# Designing a nanobody against RPABC2

The target is fungal RPABC2, a subunit of DNA-directed RNA polymerases I, II and III.

Target sequence: MKHKDLEIPKEKRTTAPYMTKYEKARLLGTRALQISMNAPVLVDLEGETDPLQIAMKELAERKIPLVVRRYMPDGSYEDWSCDEFIIDV

Starting nanobody, numbered sequentially along the chain: QVQLVQSGGGLVQAGGSLRLSCAASVRISSFDAMGWYRQAPGKQRELVADIARSGSTDYADSGKGRFTISRDNAKNTVYLQMNRLKPEDTAVYYCHAENSGSVILIAWGQGTQVTVSS

Predicted starting complex, target first:
Amino acid sequence: MKHKDLEIPKEKRTTAPYMTKYEKARLLGTRALQISMNAPVLVDLEGETDPLQIAMKELAERKIPLVVRRYMPDGSYEDWSCDEFIIDV
Amino acid sequence: QVQLVQSGGGLVQAGGSLRLSCAASVRISSFDAMGWYRQAPGKQRELVADIARSGSTDYADSGKGRFTISRDNAKNTVYLQMNRLKPEDTAVYYCHAENSGSVILIAWGQGTQVTVSS
């Protein structure tokens, strides 16, 4: 039943505030692709040209402007902004 | 910082038309799909239309036949043309871009109010 496809409010979240290794890998890969396609970079590069290394710096500085969606089995979801995670970089 | 910047909403009489625009600061080909959701007061956010990287389009029943999603890769912009608007279409409309898979990543626009008066 699709009526449960609702965003879970922040105060009712049930998942851990740590980015999983799979979320981190997907986030970095997606951002690196954007950077390789000439997206504006959101950090000071200081000579870095490798898109993955740039994305890693953006992640460490909490600048990546993407939301991780976590679906529950019933179709409800938690939308986590990158800056809301405790990140193990 | 918002990757998707929306424009084109406002107040319109029933039966009228509006075109919503969503300009991306990143190449739109970097997303698997882009689209539009809407949220009326007191209601759930619902899908309105999306367009896949392939160009394939999908429409919710509520707007099918009246709404058209399109993409201009050169301008890095997605459009939603809304015709024959009804008061029931009144909502905040959100541009949305996603990469799907085992991990779902989403970029959201800031939202644009559409108000259809009777």
């Amino acid at each position: 039943m699709k009526h449960k496809d609702l965003e879970i409010p922040k105060e009712k979240r049930t998942t851990a505030p740590y980015m999983t290794k799979y979320e981190k890998a997907r986030l970095l890969g997606t951002r690196a692709l954007q950077i390789s396609m000439n997206a504006p970079v959101l950090v000071d590069l200081e000579g870095e040209t490798d898109p993955l290394q740039i994305a890693m710096k953006e992640l460490a500085e909490r600048k990546i402007p993407l939301v991780v969606r976590r679906y529950m089995p019933d179709g409800s979801y938690e939308d986590w902004s990158c800056d809301e995670f405790i990140i193990d970089v | 910082q918002v990757q998707l910047v929306q424009s084109g909403g406002g107040l319109v009489q029933a039966g009228g038309s509006l075109r919503l625009s969503c300009a991306a600061s990143v190449r739109i080909s970097s997303f698997d799909a882009m689209g539009w959701y809407r949220q009326a007061p007191g209601k759930q956010r619902e899908l309105v239309a999306d367009i896949a990287r392939s160009g394939s389009t999908d429409y919710a029943d509520s707007g099918k036949g009246r709404f058209t999603i399109s993409r201009d890769n050169a301008k890095n912009t997605v459009y939603l043309q809304m015709n024959r608007l009804k008061p029931e279409d009144t909502a905040v409309y959100y541009c949305h871009a996603e990469n799907s898979g085992s991990v779902i990543l989403i970029a959201w626009g800031q939202g644009t109010q559409v108000t259809v008066s009777s």

All structures and binding effects here are computed, not measured in a laboratory.

## The CDR3 strand and nearby CDR1

Problem 1. Does Asn99Thr + Ile106Leu compromise predicted binding relative to the baseline, the best design so far?

Solution. Yes, severely, so the starting design remains the baseline. Both positions lie in the binder's CDR3. Asn99 only grazes target Arg26 and Thr30, whereas Ile106 pairs its backbone with target Val67 and rests against target Arg69. The variant cannot be placed reliably on the target. Leucine lacks the beta branching that suits isoleucine to a strand, but this trial cannot separate the two mutations.

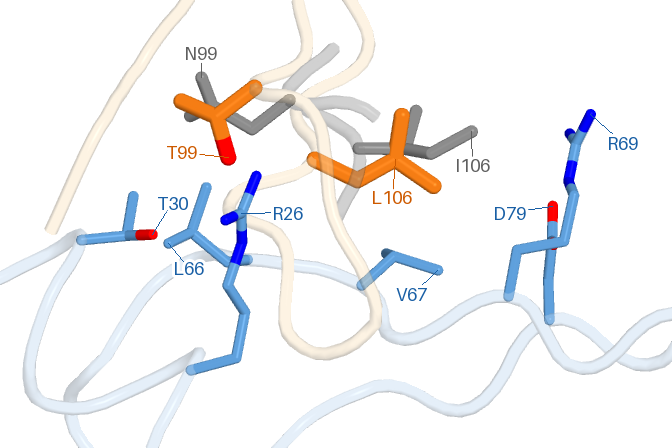
Asn99Thr + Ile106Leu overlaid on the baseline pose near target Arg26, Thr30, Val67 and Arg69, with old side chains gray, new ones orange and target residues blue. The close-ups each come from a single predicted structure, whose polar contacts are dashed; only those that persist from model to model count as bonds in the text.

Problem 2. What does Phe31Leu do to predicted affinity?

Solution. It reduces it sharply and is discarded. The binder's Phe31, in CDR1, only brushes target Gln34 and Leu66, yet with leucine no dependable complex emerges. Such light contacts do not explain the loss; the aromatic ring may support the loop's own shape.

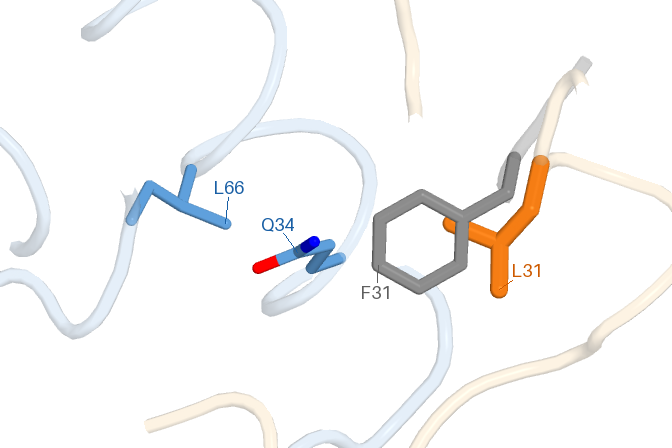
Phe31Leu beside target Gln34 and Leu66.

Problem 3. Does Ile106Tyr compromise modelled recognition of the target?

Solution. Yes, badly, and isoleucine stays. The backbone pairing with target Val67 and the packing on target Arg69 give way to an uncertain binding mode. Tyrosine offers the same backbone groups, so its bulky, flat side chain probably fits poorly where the two strands meet.

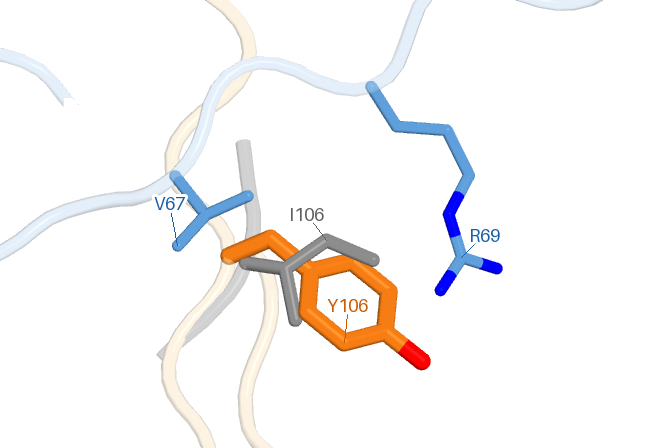
Ile106Tyr overlaid on the baseline pose beside target Val67 and Arg69.

Problem 4. Identify the impact of Ile104Val on predicted binding strength.

Solution. It is essentially unaffected, and the baseline stands. At this CDR3 position, either residue forms a backbone hydrogen bond with target Arg69 and lies against that arginine and target Tyr71. Valine retains the beta branch and hydrophobic character, so isoleucine's extra carbon appears dispensable.

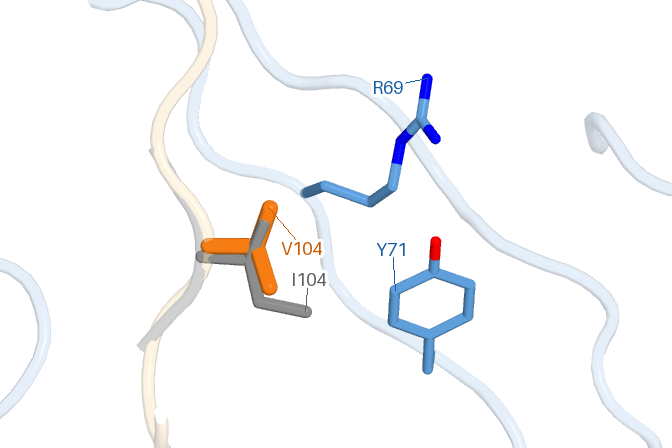
Ile104Val beside target Arg69 and Tyr71.

Problem 5. Claim: Val103Ala is predicted to bind better than the baseline. Agree or disagree?

Solution. Disagree; it scores as a far weaker binder in the prediction and is dropped. The binder's Val103, in CDR3, nestles against Tyr22, Glu23 and Arg26 on a target helix. With alanine, the model finds no convincing placement. Valine's two methyl groups plausibly fill a space among the tyrosine ring and the nonpolar stems of the charged residues.

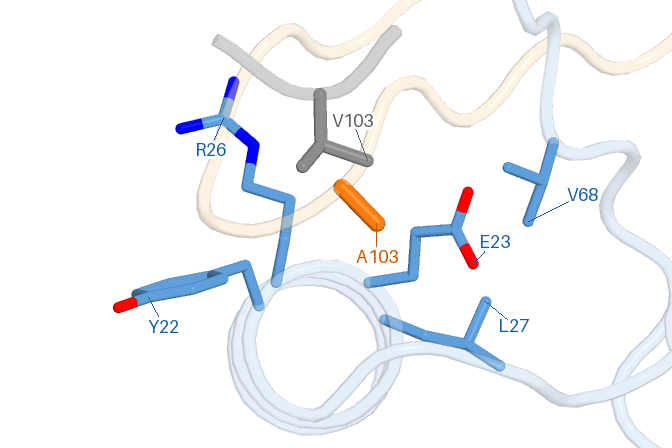
Val103Ala overlaid on the baseline pose near target Tyr22, Glu23 and Arg26.

## CDR1 and CDR3 along the target's helix and strand

Problem 6. Tell me whether Ser30Thr + Ile104Val compromises predicted binding.

Solution. It doesn't; it strengthens it, and both mutations enter the baseline. In the binder's CDR1, Ser30 scarcely reaches target Gln34, while Thr30 sits against both Leu33 and Gln34 of the target helix. Binder Val104 preserves the contacts with target Arg69 and Tyr71. Since Ile104Val alone is neutral, threonine's added methyl group is the likely source of the gain.

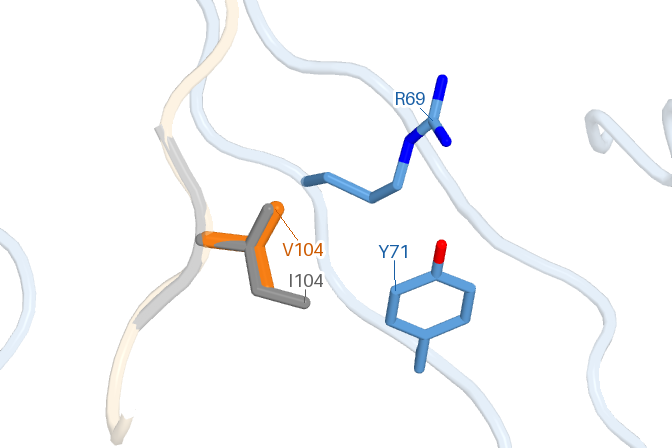
The Ile104Val mutation of this pair, beside target Arg69 and Tyr71.

Problem 7. What does Val103Tyr + Val104Leu do to predicted affinity?

Solution. It lowers it greatly, so both valines stay. Binder Val103 normally meets target Tyr22, Glu23 and Arg26, and binder Val104 pairs with target Arg69, but the variant has no well-defined pose. Tyrosine may crowd the helix, or leucine may suit the strand less well. Either or both could be responsible.

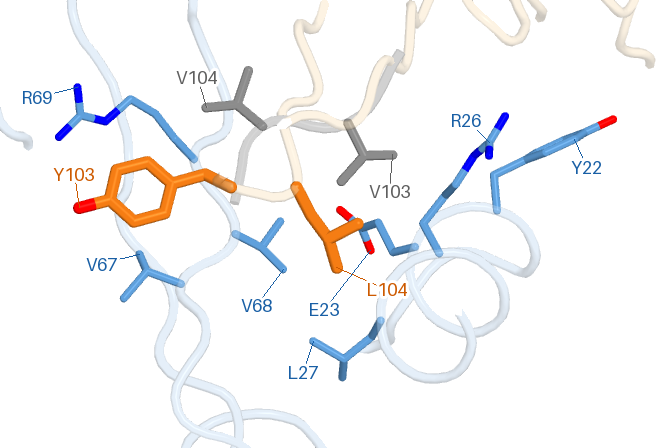
Val103Tyr + Val104Leu near target Tyr22, Glu23, Arg26 and Arg69.

Problem 8. Does Val26Leu compromise modelled recognition?

Solution. Yes, and the mutation is not kept. At this CDR1 position, valine and leucine both lean on target Gln34 and Ala39. The variant even gains a hydrogen bond from the binder's framework Tyr37 to target Arg69. The contacts therefore do not explain the decline, though the shorter valine may fit more comfortably.

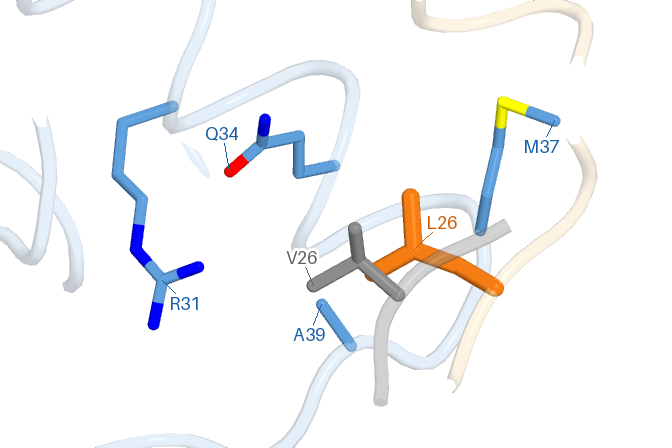
Val26Leu beside target Gln34 and Ala39.

Problem 9. Identify the impact of Ile106Glu on predicted binding strength.

Solution. It falls steeply, and the baseline is unchanged. A negative charge might seem a good partner for target Arg69, but the model no longer settles on a complex. Isoleucine packs against that arginine while pairing with target Val67. Taken with the tyrosine result, this suggests a need for a compact, hydrophobic, strand-favoring side chain.

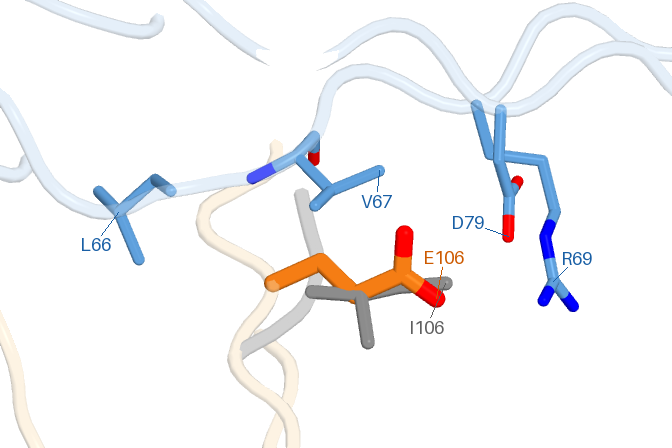
Ile106Glu overlaid on the baseline pose near target Val67, Arg69 and Asp79.

## The ends of CDR3 and the middle of CDR1

Problem 10. Claim: Asn99Ala is predicted to bind better than the baseline. Agree or disagree?

Solution. Agree, and it becomes the new baseline. The binder's Asn99 skims target Arg26 and Thr30; alanine skims only Arg26. Elsewhere, binder Gln1 leaves target Leu42 and binder Leu47 leaves target Met1. Contacts do not account for the improvement. Possibly alanine spares the cost of shielding a polar amide that has no hydrogen-bond partner on the target.

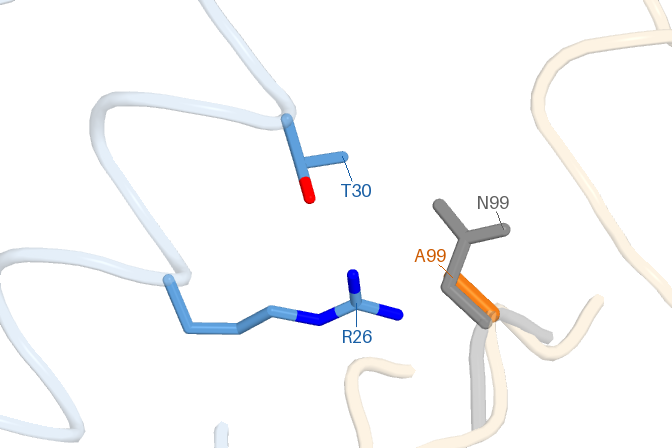
Asn99Ala near target Arg26 and Thr30.

Problem 11. Tell me whether Arg27Phe + Ile106Glu compromises predicted binding.

Solution. Yes, heavily, and neither is retained. In the baseline, CDR1's Arg27 lies against target Met37, and binder Ile106 touches target Val67 and Arg69 while keeping its backbone pairing. The variant's position on the target is unresolved. Ile106Glu alone has a similar effect in trial 9, so this says little about phenylalanine at binder position 27.

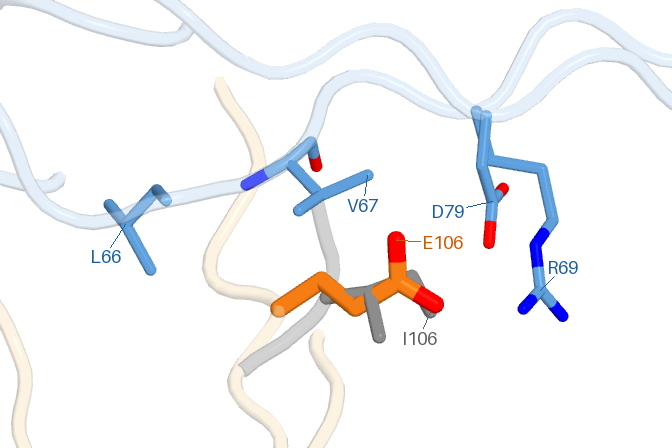
The Ile106Glu mutation of this pair, overlaid on the baseline pose near target Val67 and Arg69.

Problem 12. What does Ala107Met do to predicted affinity?

Solution. It raises it, and Met107 joins the baseline. Alanine at this end of CDR3 hardly reaches target Leu66, whereas methionine settles against target Pro65 and Leu66. A long, flexible, nonpolar side chain probably covers this hydrophobic patch better. Meanwhile, the binder's framework Gln3 trades its hydrogen bond to target Gln34 for bonds to target Arg31 and the backbone of target Pro40. Binder Ile106 loses its packing on target Val67 but keeps the backbone bond.

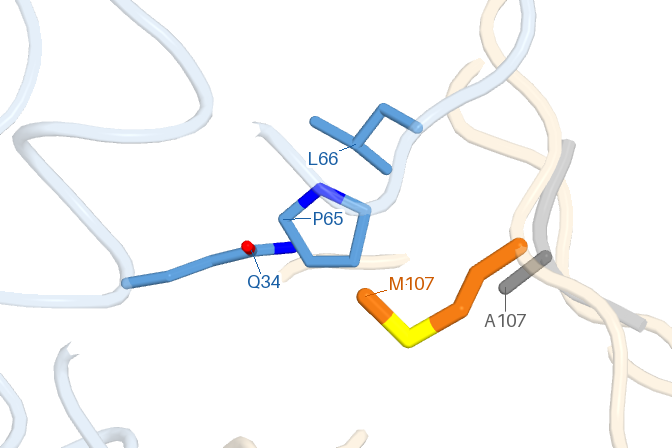
Ala107Met near target Pro65 and Leu66.

Problem 13. Does Ser29Tyr compromise modelled recognition?

Solution. Yes, so serine stays. The binder's Ser29, in CDR1, makes glancing contact with target Met37, and tyrosine makes no consistent contact with the target at all. The ring apparently adds bulk without finding a surface to cover, although losing so faint a contact hardly explains the decline.

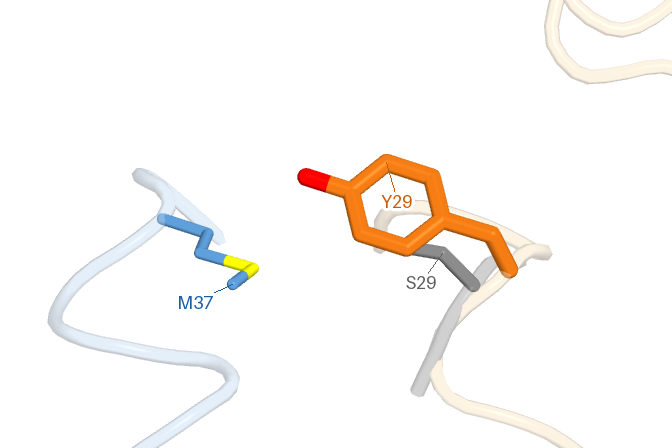
Ser29Tyr near target Met37.

## The center of CDR3, and CDR2

Problem 14. Identify the impact of Leu105Ala + Ile106Tyr on predicted binding strength.

Solution. It decreases greatly, and the pair is set aside. The binder's Leu105 bridges the target's helix and strand, touching Arg26, Leu27, Thr30 and Val68, while binder Ile106 pairs with target Val67. No trustworthy pose remains after the change. Alanine would be expected to leave a cavity, but Ile106Tyr is already disruptive alone, so alanine's share is unknown.

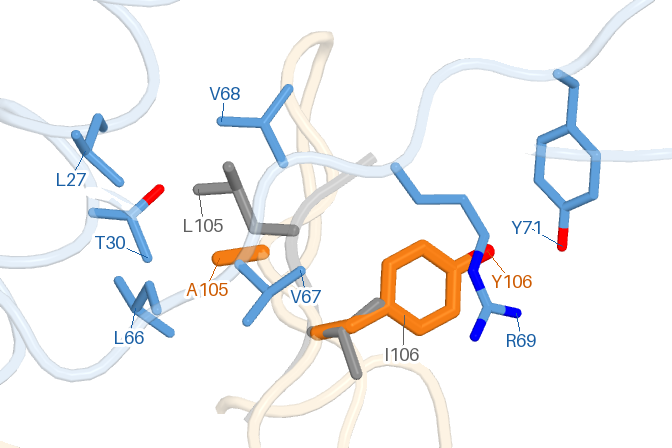
Leu105Ala + Ile106Tyr overlaid on the baseline pose near target Leu27, Thr30, Val67, Val68 and Arg69.

Problem 15. Claim: Ser100Tyr is predicted to bind better than the baseline. Agree or disagree?

Solution. Disagree; predicted binding is weaker, and serine is kept. With either side chain, this CDR3 residue's backbone hydrogen-bonds to target Arg26. However, two bonds present in the current baseline disappear: binder Tyr37 to target Arg69, and the backbone of binder Val103 to target Arg26. The large ring may shift the loop enough to disturb them.

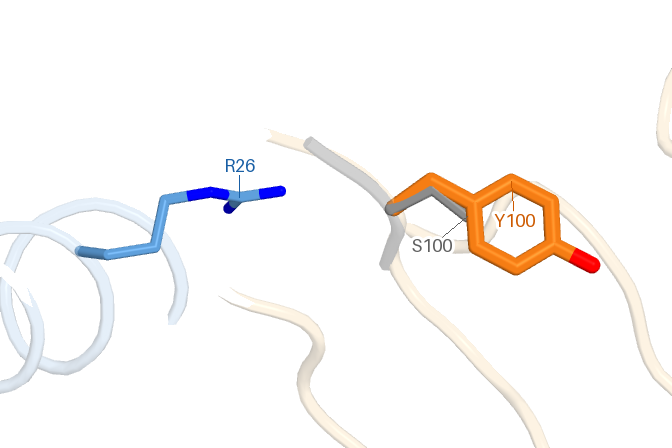
Ser100Tyr beside target Arg26.

Problem 16. Tell me whether Asp50Tyr + Leu105Thr compromises predicted binding.

Solution. Yes, drastically, and the baseline holds. The binder's Asp50, in CDR2, has no lasting target contact, while its Leu105 fills the space among target Arg26, Leu27, Thr30 and Val68. The variant cannot be docked with confidence. A shorter, more polar threonine seems ill suited to that largely nonpolar site, but a contribution from Tyr50 cannot be excluded.

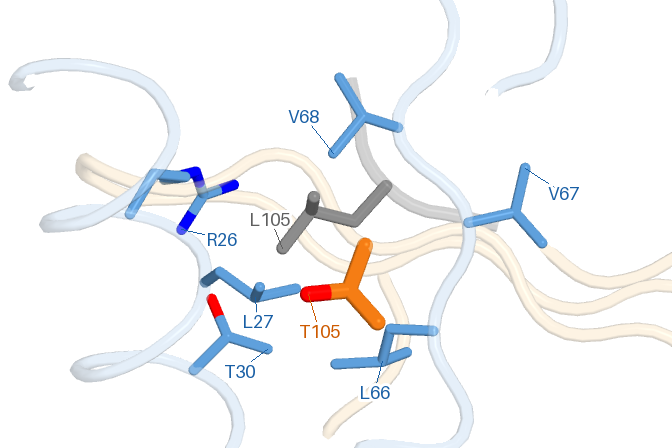
The Leu105Thr mutation of this pair, overlaid on the baseline pose near target Arg26, Leu27, Thr30 and Val68.

## The whole interface

The best design is the one from trial 12, carrying Ser30Thr + Asn99Ala + Ile104Val + Ala107Met. It is predicted to bind far better than the starting nanobody, with a confidently modelled interface.

Final sequence: QVQLVQSGGGLVQAGGSLRLSCAASVRISTFDAMGWYRQAPGKQRELVADIARSGSTDYADSGKGRFTISRDNAKNTVYLQMNRLKPEDTAVYYCHAEASGSVVLIMWGQGTQVTVSS

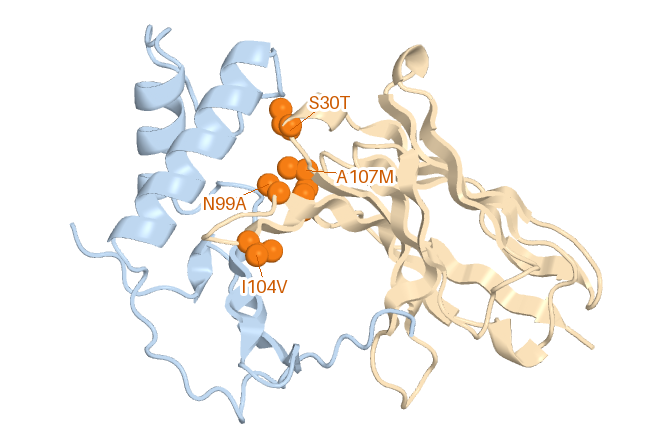
The final complex, with the target pale blue, the binder pale orange and side chains that differ from the start as orange spheres.

The predictions favor a hydrophobic CDR3 strand whose backbone pairs with target Val67 and Arg69. On the binder, that means valine at 103 against the target helix, valine or isoleucine at 104, isoleucine at 106, and methionine at 107 over target Pro65 and Leu66. Binder Leu105 spans helix and strand and looks worth keeping, though it is never mutated alone. Small residues are favored at binder 99 and 100, near target Arg26.

In CDR1, the predictions favor Val26 and Thr30 around target Gln34, along with Ser29 and Phe31. Polar contacts complete the modelled interface: binder Gln3 with target Arg31 and Pro40, binder Tyr37 with target Arg69, and binder Asp58 in a salt bridge with target Lys2. Binder Lys64 places a like charge near that lysine, and no trial tests its effect.

On the binder, the predictions argue against shrinking Val103, putting tyrosine or glutamate at 106, replacing Val26 or Phe31 with leucine, and adding tyrosine at 29 or 100. They favor leaving the paired strand's shape intact and adding well-fitted nonpolar contact at its margins.